Reviewing an antibody Fv against a RidA family protein

The target is a RidA family protein from a Myxococcales bacterium, and the sequence used may be one domain of it. RidA proteins are best known for clearing reactive enamine and imine intermediates. The binder is an antibody Fv, a heavy and a light variable domain. Its residues carry the prefix H: or L:, while residues without a prefix belong to the target. Numbering runs sequentially along each chain, so it does not follow antibody schemes. Structures and outcomes alike are computed, by comparing modelled complexes, and nothing here has been measured.

Target sequence: MSKFAVVSTDVPAPIGPYSAAIATTGARTIYVSGQIAINPATQVFEDGDVASQTHMVMRNLGAVLRAGGATYSDLVKVTVYLRDMADFPAVNAIYGTYLSQPFPARATVQAAGLPRAAAVEIDGIAVVDA

Starting design: VH: QVQLVQSGAEVKKPGESVKVSCKASGYNFEIYFVHWVRQAPGQGLEWMGWIDALNDKTQYNEKFKGRVTITADKSTSTAYMELSSLRSEDTAVYYCARGVVTLEYWGQGTTVTVSS VL: DIQMTQSPSSLSASVGDRVTITCKASQNEKSIFAWYQQKPGKAPKLLISSATKLQSGVPSRFSGSGSGTDFTLTISSLQPEDFATYFCQQWFNQTATFGQGTKVEIK

This is the structural model for those sequences.
Amino acid sequence: MSKFAVVSTDVPAPIGPYSAAIATTGARTIYVSGQIAINPATQVFEDGDVASQTHMVMRNLGAVLRAGGATYSDLVKVTVYLRDMADFPAVNAIYGTYLSQPFPARATVQAAGLPRAAAVEIDGIAVVDA
Amino acid sequence: QVQLVQSGAEVKKPGESVKVSCKASGYNFEIYFVHWVRQAPGQGLEWMGWIDALNDKTQYNEKFKGRVTITADKSTSTAYMELSSLRSEDTAVYYCARGVVTLEYWGQGTTVTVSS
Amino acid sequence: DIQMTQSPSSLSASVGDRVTITCKASQNEKSIFAWYQQKPGKAPKLLISSATKLQSGVPSRFSGSGSGTDFTLTISSLQPEDFATYFCQQWFNQTATFGQGTKVEIK
Repeated sequence: MSKFAVVSTDVPAPIGPYSAAIATTGARTIYVSGQIAINPATQVFEDGDVASQTHMVMRNLGAVLRAGGATYSDLVKVTVYLRDMADFPAVNAIYGTYLSQPFPARATVQAAGLPRAAAVEIDGIAVVDA
Repeated sequence: QVQLVQSGAEVKKPGESVKVSCKASGYNFEIYFVHWVRQAPGQGLEWMGWIDALNDKTQYNEKFKGRVTITADKSTSTAYMELSSLRSEDTAVYYCARGVVTLEYWGQGTTVTVSS
Repeated sequence: DIQMTQSPSSLSASVGDRVTITCKASQNEKSIFAWYQQKPGKAPKLLISSATKLQSGVPSRFSGSGSGTDFTLTISSLQPEDFATYFCQQWFNQTATFGQGTKVEIK
């Protein structure tokens, strides 16, 4: 296993689809650039609501991971960038449907602005066994 | 013109199962969750669970875990809720609703009556 | 997990009255809080999302407020069509929870 959730009763328990920390022993690290809701088939930014944008972002993340020889299960770290923190519950709900335990470590932040005025941008780090 | 159209009323006996359908139209079925909410006569709303049809992921209210199964058929844009081991206190109107964290569009409701 | 306590469970009011309904969550949470209206024999209707955001087509006499664990729905001047049951809803840890409801009746 190249990915291990760090668990401790001395830290706050996760209340969503993330881990407090991920430890890794894998040989190869993949740094995924932030993804926004650009449709890869048309190369057009799809300015839908936050639910539709989150699905597109997660699918783009998955496509980049697959091209690097990884899957969502290899994610160890994720950063979620929101235009509006009020969208966090919906983004978090959809994000979780793409992942399984152990979840990557994660930070979520409201940005002053995002490319193309996107509602959501997500980047990630994956680790695989070469 | 988002619409959620549910199957018709059911009369069941204790110990049986019921499966209620919810056919969605007017939006991309794969973007939003379908929630199931029930309301016993004279009572409030009780959330049962949701499904994400795209990833085939579900979340259930712990009260119903083990008895409820929520499924979706993407090809027909239809969600289903099956409740097993029915009891008389399962007599209720069962609603489907579309949303992620809030329930913006609701089906008309399906009355399920459980009696001996 | 989250318990939602709505107050009052029922009230009687006259047309033109200011009506206030409160919801308390049992735990501090940071997610969406919503209000629904339900008339007899009908499905619920979403009135307010994100504690304060009116849905399209909802009259401006409805307003929501609150933060943390305490949330309020206010009807500034009650109209005949506002006699209904009102529910709050919270989203926490991938689950939804409804309050028990507040029935608003004509006095």

The starting design sits mostly on target helices, with the heavy chain doing most of the work. In CDR-H1, H:I31 rests against A51 and S52 while its backbone hydrogen-bonds to H55, H:Y32 hydrogen-bonds to D49, and H:F33 lies against A93, I94 and T97. In CDR-H2, H:W50, H:D52, H:N55 and H:K57 gather around T97, and H:L54 touches H55. In CDR-H3, H:V100 and H:V101 cover P89, A90 and I94. The light chain adds L:I32 on P89 and L:Q94 on A93. This is the first parent sequence.

Predicted binding with H:I31H, H:N55F and H:V101Y together worsens sharply. In the parent sequence, H:I31 covers A51 and S52, H:N55 hydrogen-bonds to T97, and H:V101 sits on P89 and A90. With all three replaced, the model finds no placement it trusts. Bulkier or more polar side chains may not fit these small surfaces, but the three substitutions cannot be separated. The parent sequence stays.

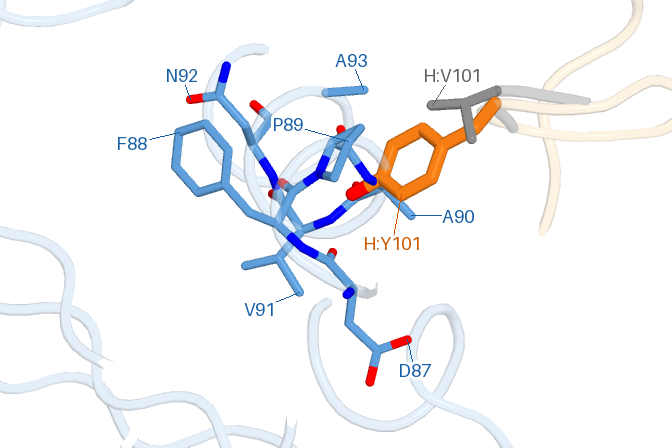
H:V101Y laid onto the parent pose, with the old side chain gray, the new one orange and target residues including P89 and A90 blue. Only one of the repeated predictions is pictured each time, with dashes for its possible hydrogen bonds; the description keeps to bonds found in a majority of the models.

For the variant with H:N55R and L:K53R, predicted affinity is far below that of the parent sequence. H:N55, in CDR-H2, hydrogen-bonds to T97 and touches Y98, whereas L:K53, in CDR-L2, has no steady contact to lose. The modelled complex becomes unreliable. L:K53R keeps the positive charge, so the larger change is at H:55, though the pair leaves the cause open. The parent sequence stays.

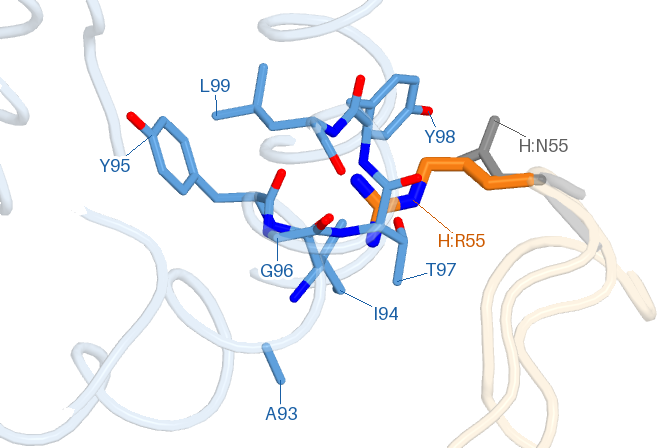
H:N55R laid onto the parent pose, near target residues T97 and Y98.

The H:I31Q variant looks, by prediction, like a much worse binder than the parent sequence. This is a single substitution in CDR-H1, where the isoleucine side chain covers A51 and S52 and the residue's backbone hydrogen-bonds to H55. The model cannot place the glutamine version with confidence. A likely reason is that a polar side chain is a poor substitute for a greasy one against A51. The parent sequence stays.

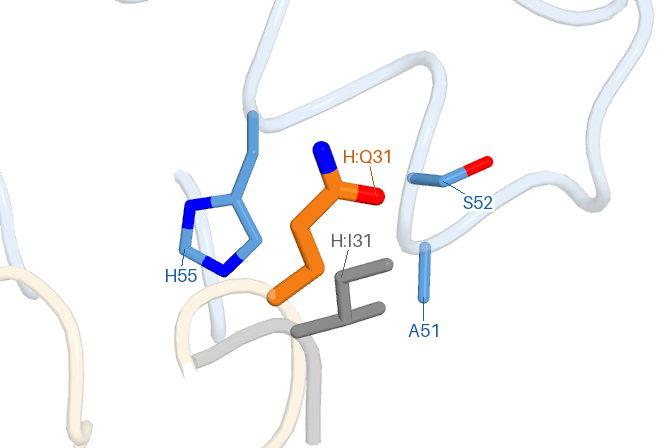
H:I31Q beside target residues A51, S52 and H55.

Predicted binding with H:I31T, H:Y32F and L:Q94S together worsens sharply. Threonine is smaller and more polar than the isoleucine on A51 and S52. Phenylalanine lacks the hydroxyl that lets H:Y32 hydrogen-bond to D49, and serine is shorter than the glutamine that reaches A93 from CDR-L3. No dependable pose emerges. Lost greasy cover at H:31 may contribute, but the design does not isolate it. The parent sequence stays.

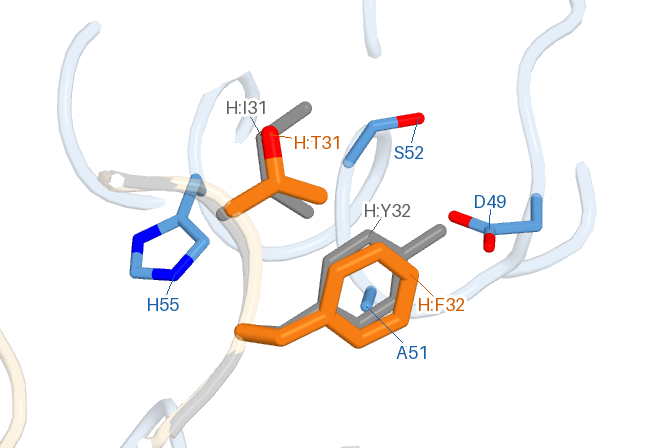
H:I31T and H:Y32F laid onto the parent pose, near target residues D49, A51, S52 and H55.

For the L:S31D variant, predicted affinity is higher than that of the parent sequence. L:S31, in CDR-L1, makes no steady contact with the target, and the aspartate only grazes P89. The substitution adds a negative charge at the edge of the interface, but so light a touch does not explain the gain. L:S31D is carried forward into the new parent sequence.

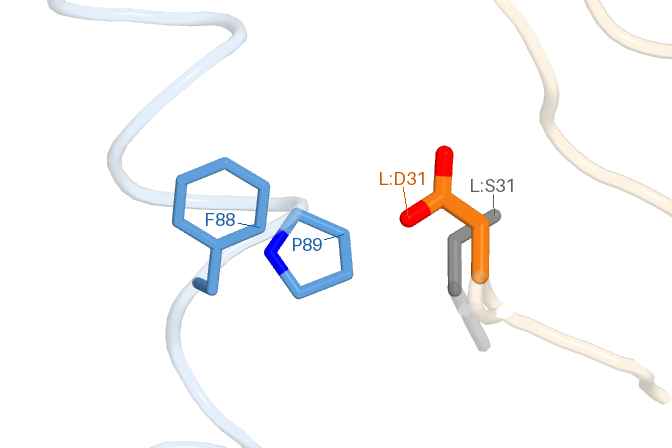
L:S31D near target residues F88 and P89.

The variant with H:Y32F, H:W50Y and H:V100I looks, by prediction, like a much worse binder than the parent sequence. H:Y32 hydrogen-bonds to D49, H:W50 in CDR-H2 lies on T97, and H:V100 in CDR-H3 fits against A90 and I94. The replacements are chemically close, yet confidence in the pose is lost. Small differences in size and polarity may matter in this core, although no one substitution can be blamed. The parent sequence stays.

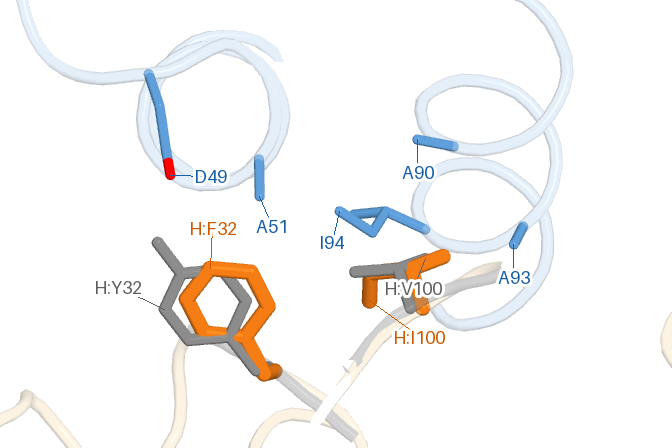
H:Y32F and H:V100I laid onto the parent pose, near target residues D49, A51, A90 and I94.

Predicted binding with H:D52G and L:I32S together improves. H:D52 hydrogen-bonds to T97, and glycine gives up that contact entirely. L:S32, in CDR-L1, still rests on P89 as the isoleucine did. Nearby, H:L54 gains contact with Y98 while H:N55 loses it, and H:K57 loses a hydrogen bond to the T97 backbone. These contacts do not explain the gain, nor show which substitution brings it. Both are carried forward into the new parent sequence.

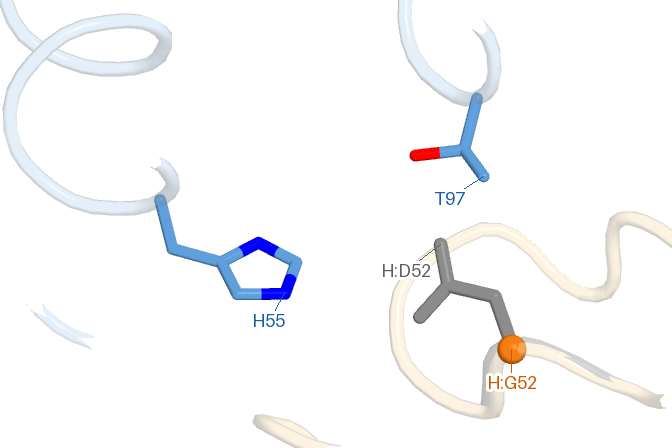
H:D52G near target residues H55 and T97.

For the variant with H:F33L and H:V100W, predicted affinity is far below that of the parent sequence. H:F33 lies against A93, I94 and T97, and H:V100 against A90 and I94. The model loses any firm placement. Leucine gives up an aromatic ring while tryptophan adds a great deal of bulk, so a disturbed fit is plausible, with the blame unassigned. The parent sequence stays.

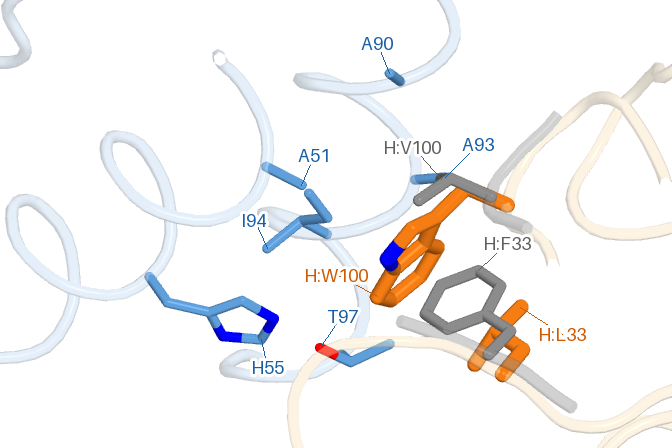
H:F33L and H:V100W near target residues A90, A93, I94 and T97.

The L:F92W variant looks, by prediction, like neither a better nor a worse binder than the parent sequence. L:F92, in CDR-L3, rests on I15, and tryptophan does the same. Both are large, aromatic and greasy, which probably explains the tie. The parent sequence stays.

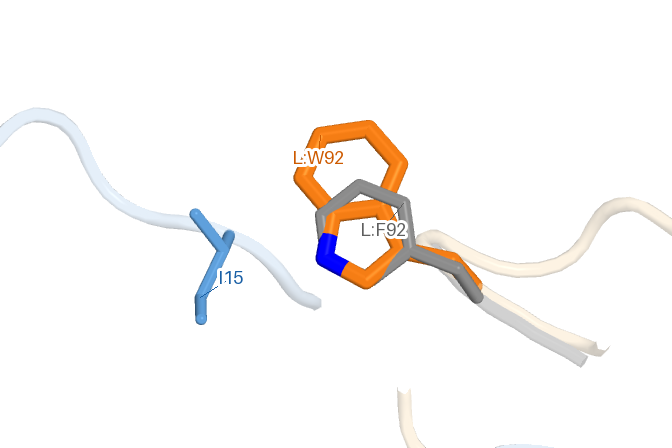
L:F92W beside target residue I15.

Predicted binding with L:Q94A holds about level. The glutamine, in CDR-L3, touches A93, and the shorter alanine has no steady contact there. Losing that touch costs little in the model, which suggests it contributes little in this parent sequence, which stays.

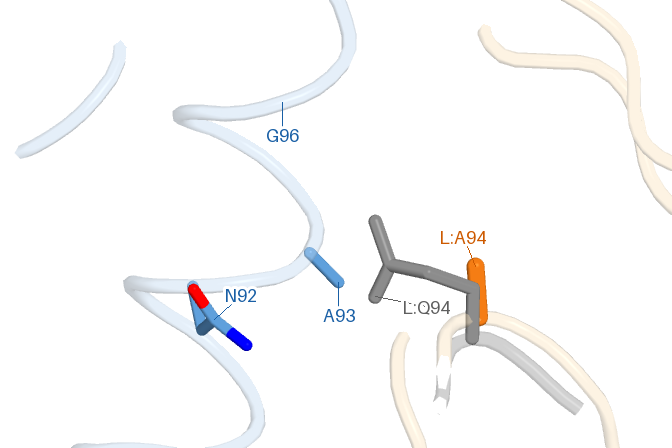
L:Q94A near target residues N92, A93 and G96.

For the variant with H:G52L, H:N55R and L:N93L, predicted affinity is higher than that of the parent sequence. H:L52 fills a position where glycine touches nothing, reaching H55 and T97. H:R55 keeps a side-chain hydrogen bond to the T97 backbone and lies on T97 and Y98. L:L93, in CDR-L3, settles on I15, which the asparagine only brushes. L:Q94 also gains a hydrogen bond to the A93 backbone, while H:I31, H:F33 and H:L54 each give up a contact. Added greasy surface may help, but the credit is shared. H:N55R also appears in an earlier failing pair, in a different parent sequence. All three substitutions are carried forward.

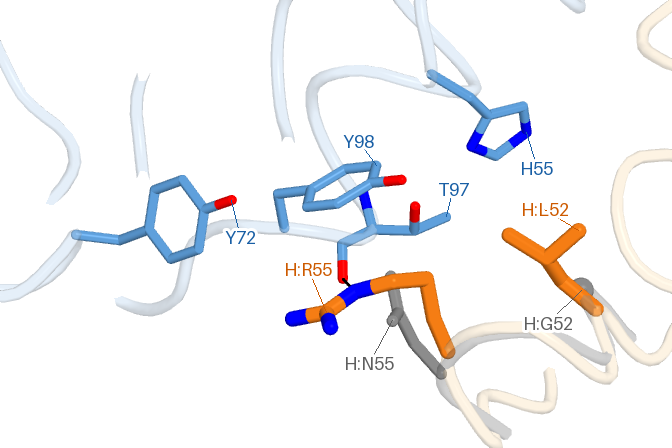
H:G52L and H:N55R near target residues H55, T97 and Y98.

The variant with H:L52R and L:S50G looks, by prediction, like a worse binder than the parent sequence. The arginine forms hydrogen bonds to H55, T97 and Y98, so new contacts alone do not secure a gain. Meanwhile the H:I31 backbone loses its bond to H55, H:L54 leaves H55, and L:G50, in CDR-L2, drops a faint touch on A86. Placing another positive charge near H:R55 and H:K57 may be unfavorable, though the paired substitution clouds this. The parent sequence stays.

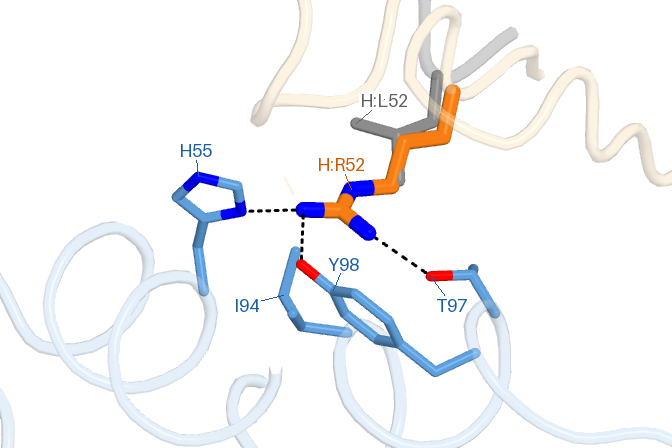
H:L52R near target residues H55, I94, T97 and Y98.

Predicted binding with H:L54A holds about level. The leucine, in CDR-H2, rests on H55, while the smaller alanine only skims H55 and R59. This greasy contact is probably a minor one. The parent sequence stays.

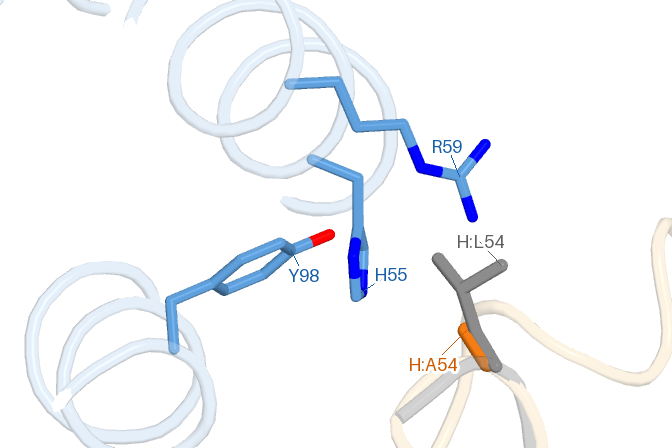
H:L54A near target residues H55 and R59.

For the H:R55F variant, predicted affinity matches that of the parent sequence. Phenylalanine loses the arginine's hydrogen bond to the T97 backbone but still covers T97 and Y98. H:K57 gains a bond to that backbone, and H:V101 touches A90, while H:W50 and H:L54 each lose a contact. Retained bulk over T97 and Y98 may offset the lost bond. The parent sequence stays.

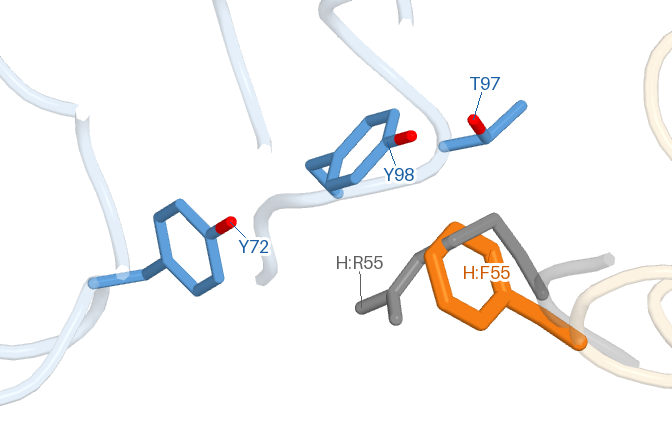
H:R55F near target residues T97 and Y98.

The variant with H:R55G, L:W91F and L:F92Y looks, by prediction, like a worse binder than the parent sequence. Glycine leaves T97 and Y98 without a partner at H:55. In CDR-L3, L:F91 still covers A93 as the tryptophan did, but L:Y92 has only a faint hold on I15. The missing side chain at H:55 is a plausible cause, not an isolated one. The parent sequence stays.

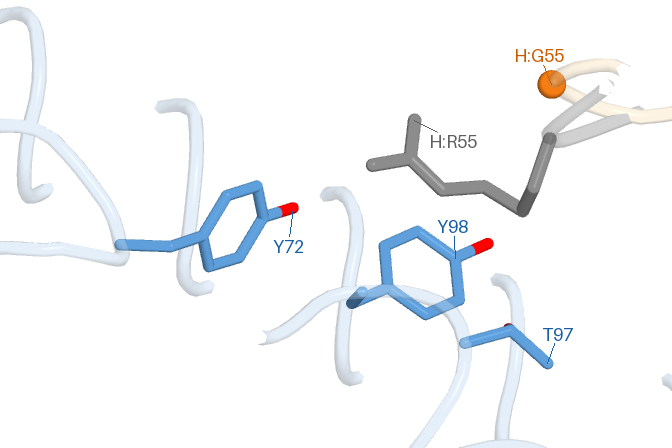
H:R55G near target residues T97 and Y98.

Predicted binding with H:R55L holds about level. Leucine gives up the hydrogen bond to the T97 backbone yet still covers T97 and Y98. H:K57 trades its packing on T97 for a hydrogen bond to the backbone there, and H:V101 touches A90. As with phenylalanine, greasy cover seems able to stand in for arginine. The parent sequence stays.

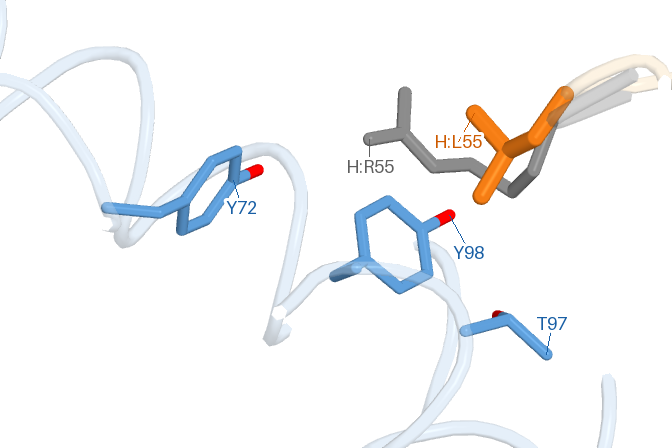
H:R55L near target residues T97 and Y98.

The overall best is therefore the parent sequence carrying H:D52L, H:N55R, L:S31D, L:I32S and L:N93L relative to the start. It is predicted to bind far better than the starting design, with a confidently modelled interface in which L:D31 now hydrogen-bonds to N92.

Best design: VH: QVQLVQSGAEVKKPGESVKVSCKASGYNFEIYFVHWVRQAPGQGLEWMGWILALRDKTQYNEKFKGRVTITADKSTSTAYMELSSLRSEDTAVYYCARGVVTLEYWGQGTTVTVSS VL: DIQMTQSPSSLSASVGDRVTITCKASQNEKDSFAWYQQKPGKAPKLLISSATKLQSGVPSRFSGSGSGTDFTLTISSLQPEDFATYFCQQWFLQTATFGQGTKVEIK

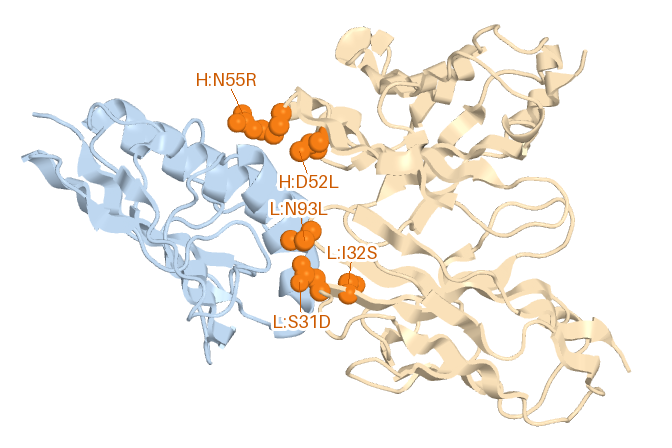
The whole complex, with the target pale blue, the binder pale orange and the side chains that differ from the start shown as orange spheres.

For this target, the predictions favor keeping the heavy-chain core intact. Isoleucine at H:31 is the clearest case: glutamine alone is far worse, and histidine and threonine appear only in failing combinations, so a polar side chain facing A51 and S52 is best avoided. H:Y32, H:F33, H:W50, H:V100 and H:V101 are never tested alone, but every design that alters them fares far worse, so tyrosine near D49, aromatic rings near T97 and compact valines against P89, A90 and I94 are the cautious choice.

The rim of CDR-H2 is more forgiving. H:52 does not need its aspartate, and leucine there belongs to an improved design, whereas arginine belongs to a worse one. H:55 favors a side chain that covers T97 and Y98. In the best design's background, arginine, phenylalanine and leucine are about equal, while glycine appears in a weaker combination. Arginine and phenylalanine also appear in early failures alongside other substitutions, so background may matter. H:54 tolerates alanine.

On the light chain, aspartate at L:31 is favored on its own evidence, and serine at L:32 is compatible with a gain. I15 suits a large aromatic at L:92, where phenylalanine and tryptophan tie, and a leucine at L:93 that arrives with other helpful changes. L:94 accepts alanine in the one parent sequence where it is tested alone. The broader caution is that extra hydrogen bonds do not guarantee a better prediction, as arginine at H:52 shows.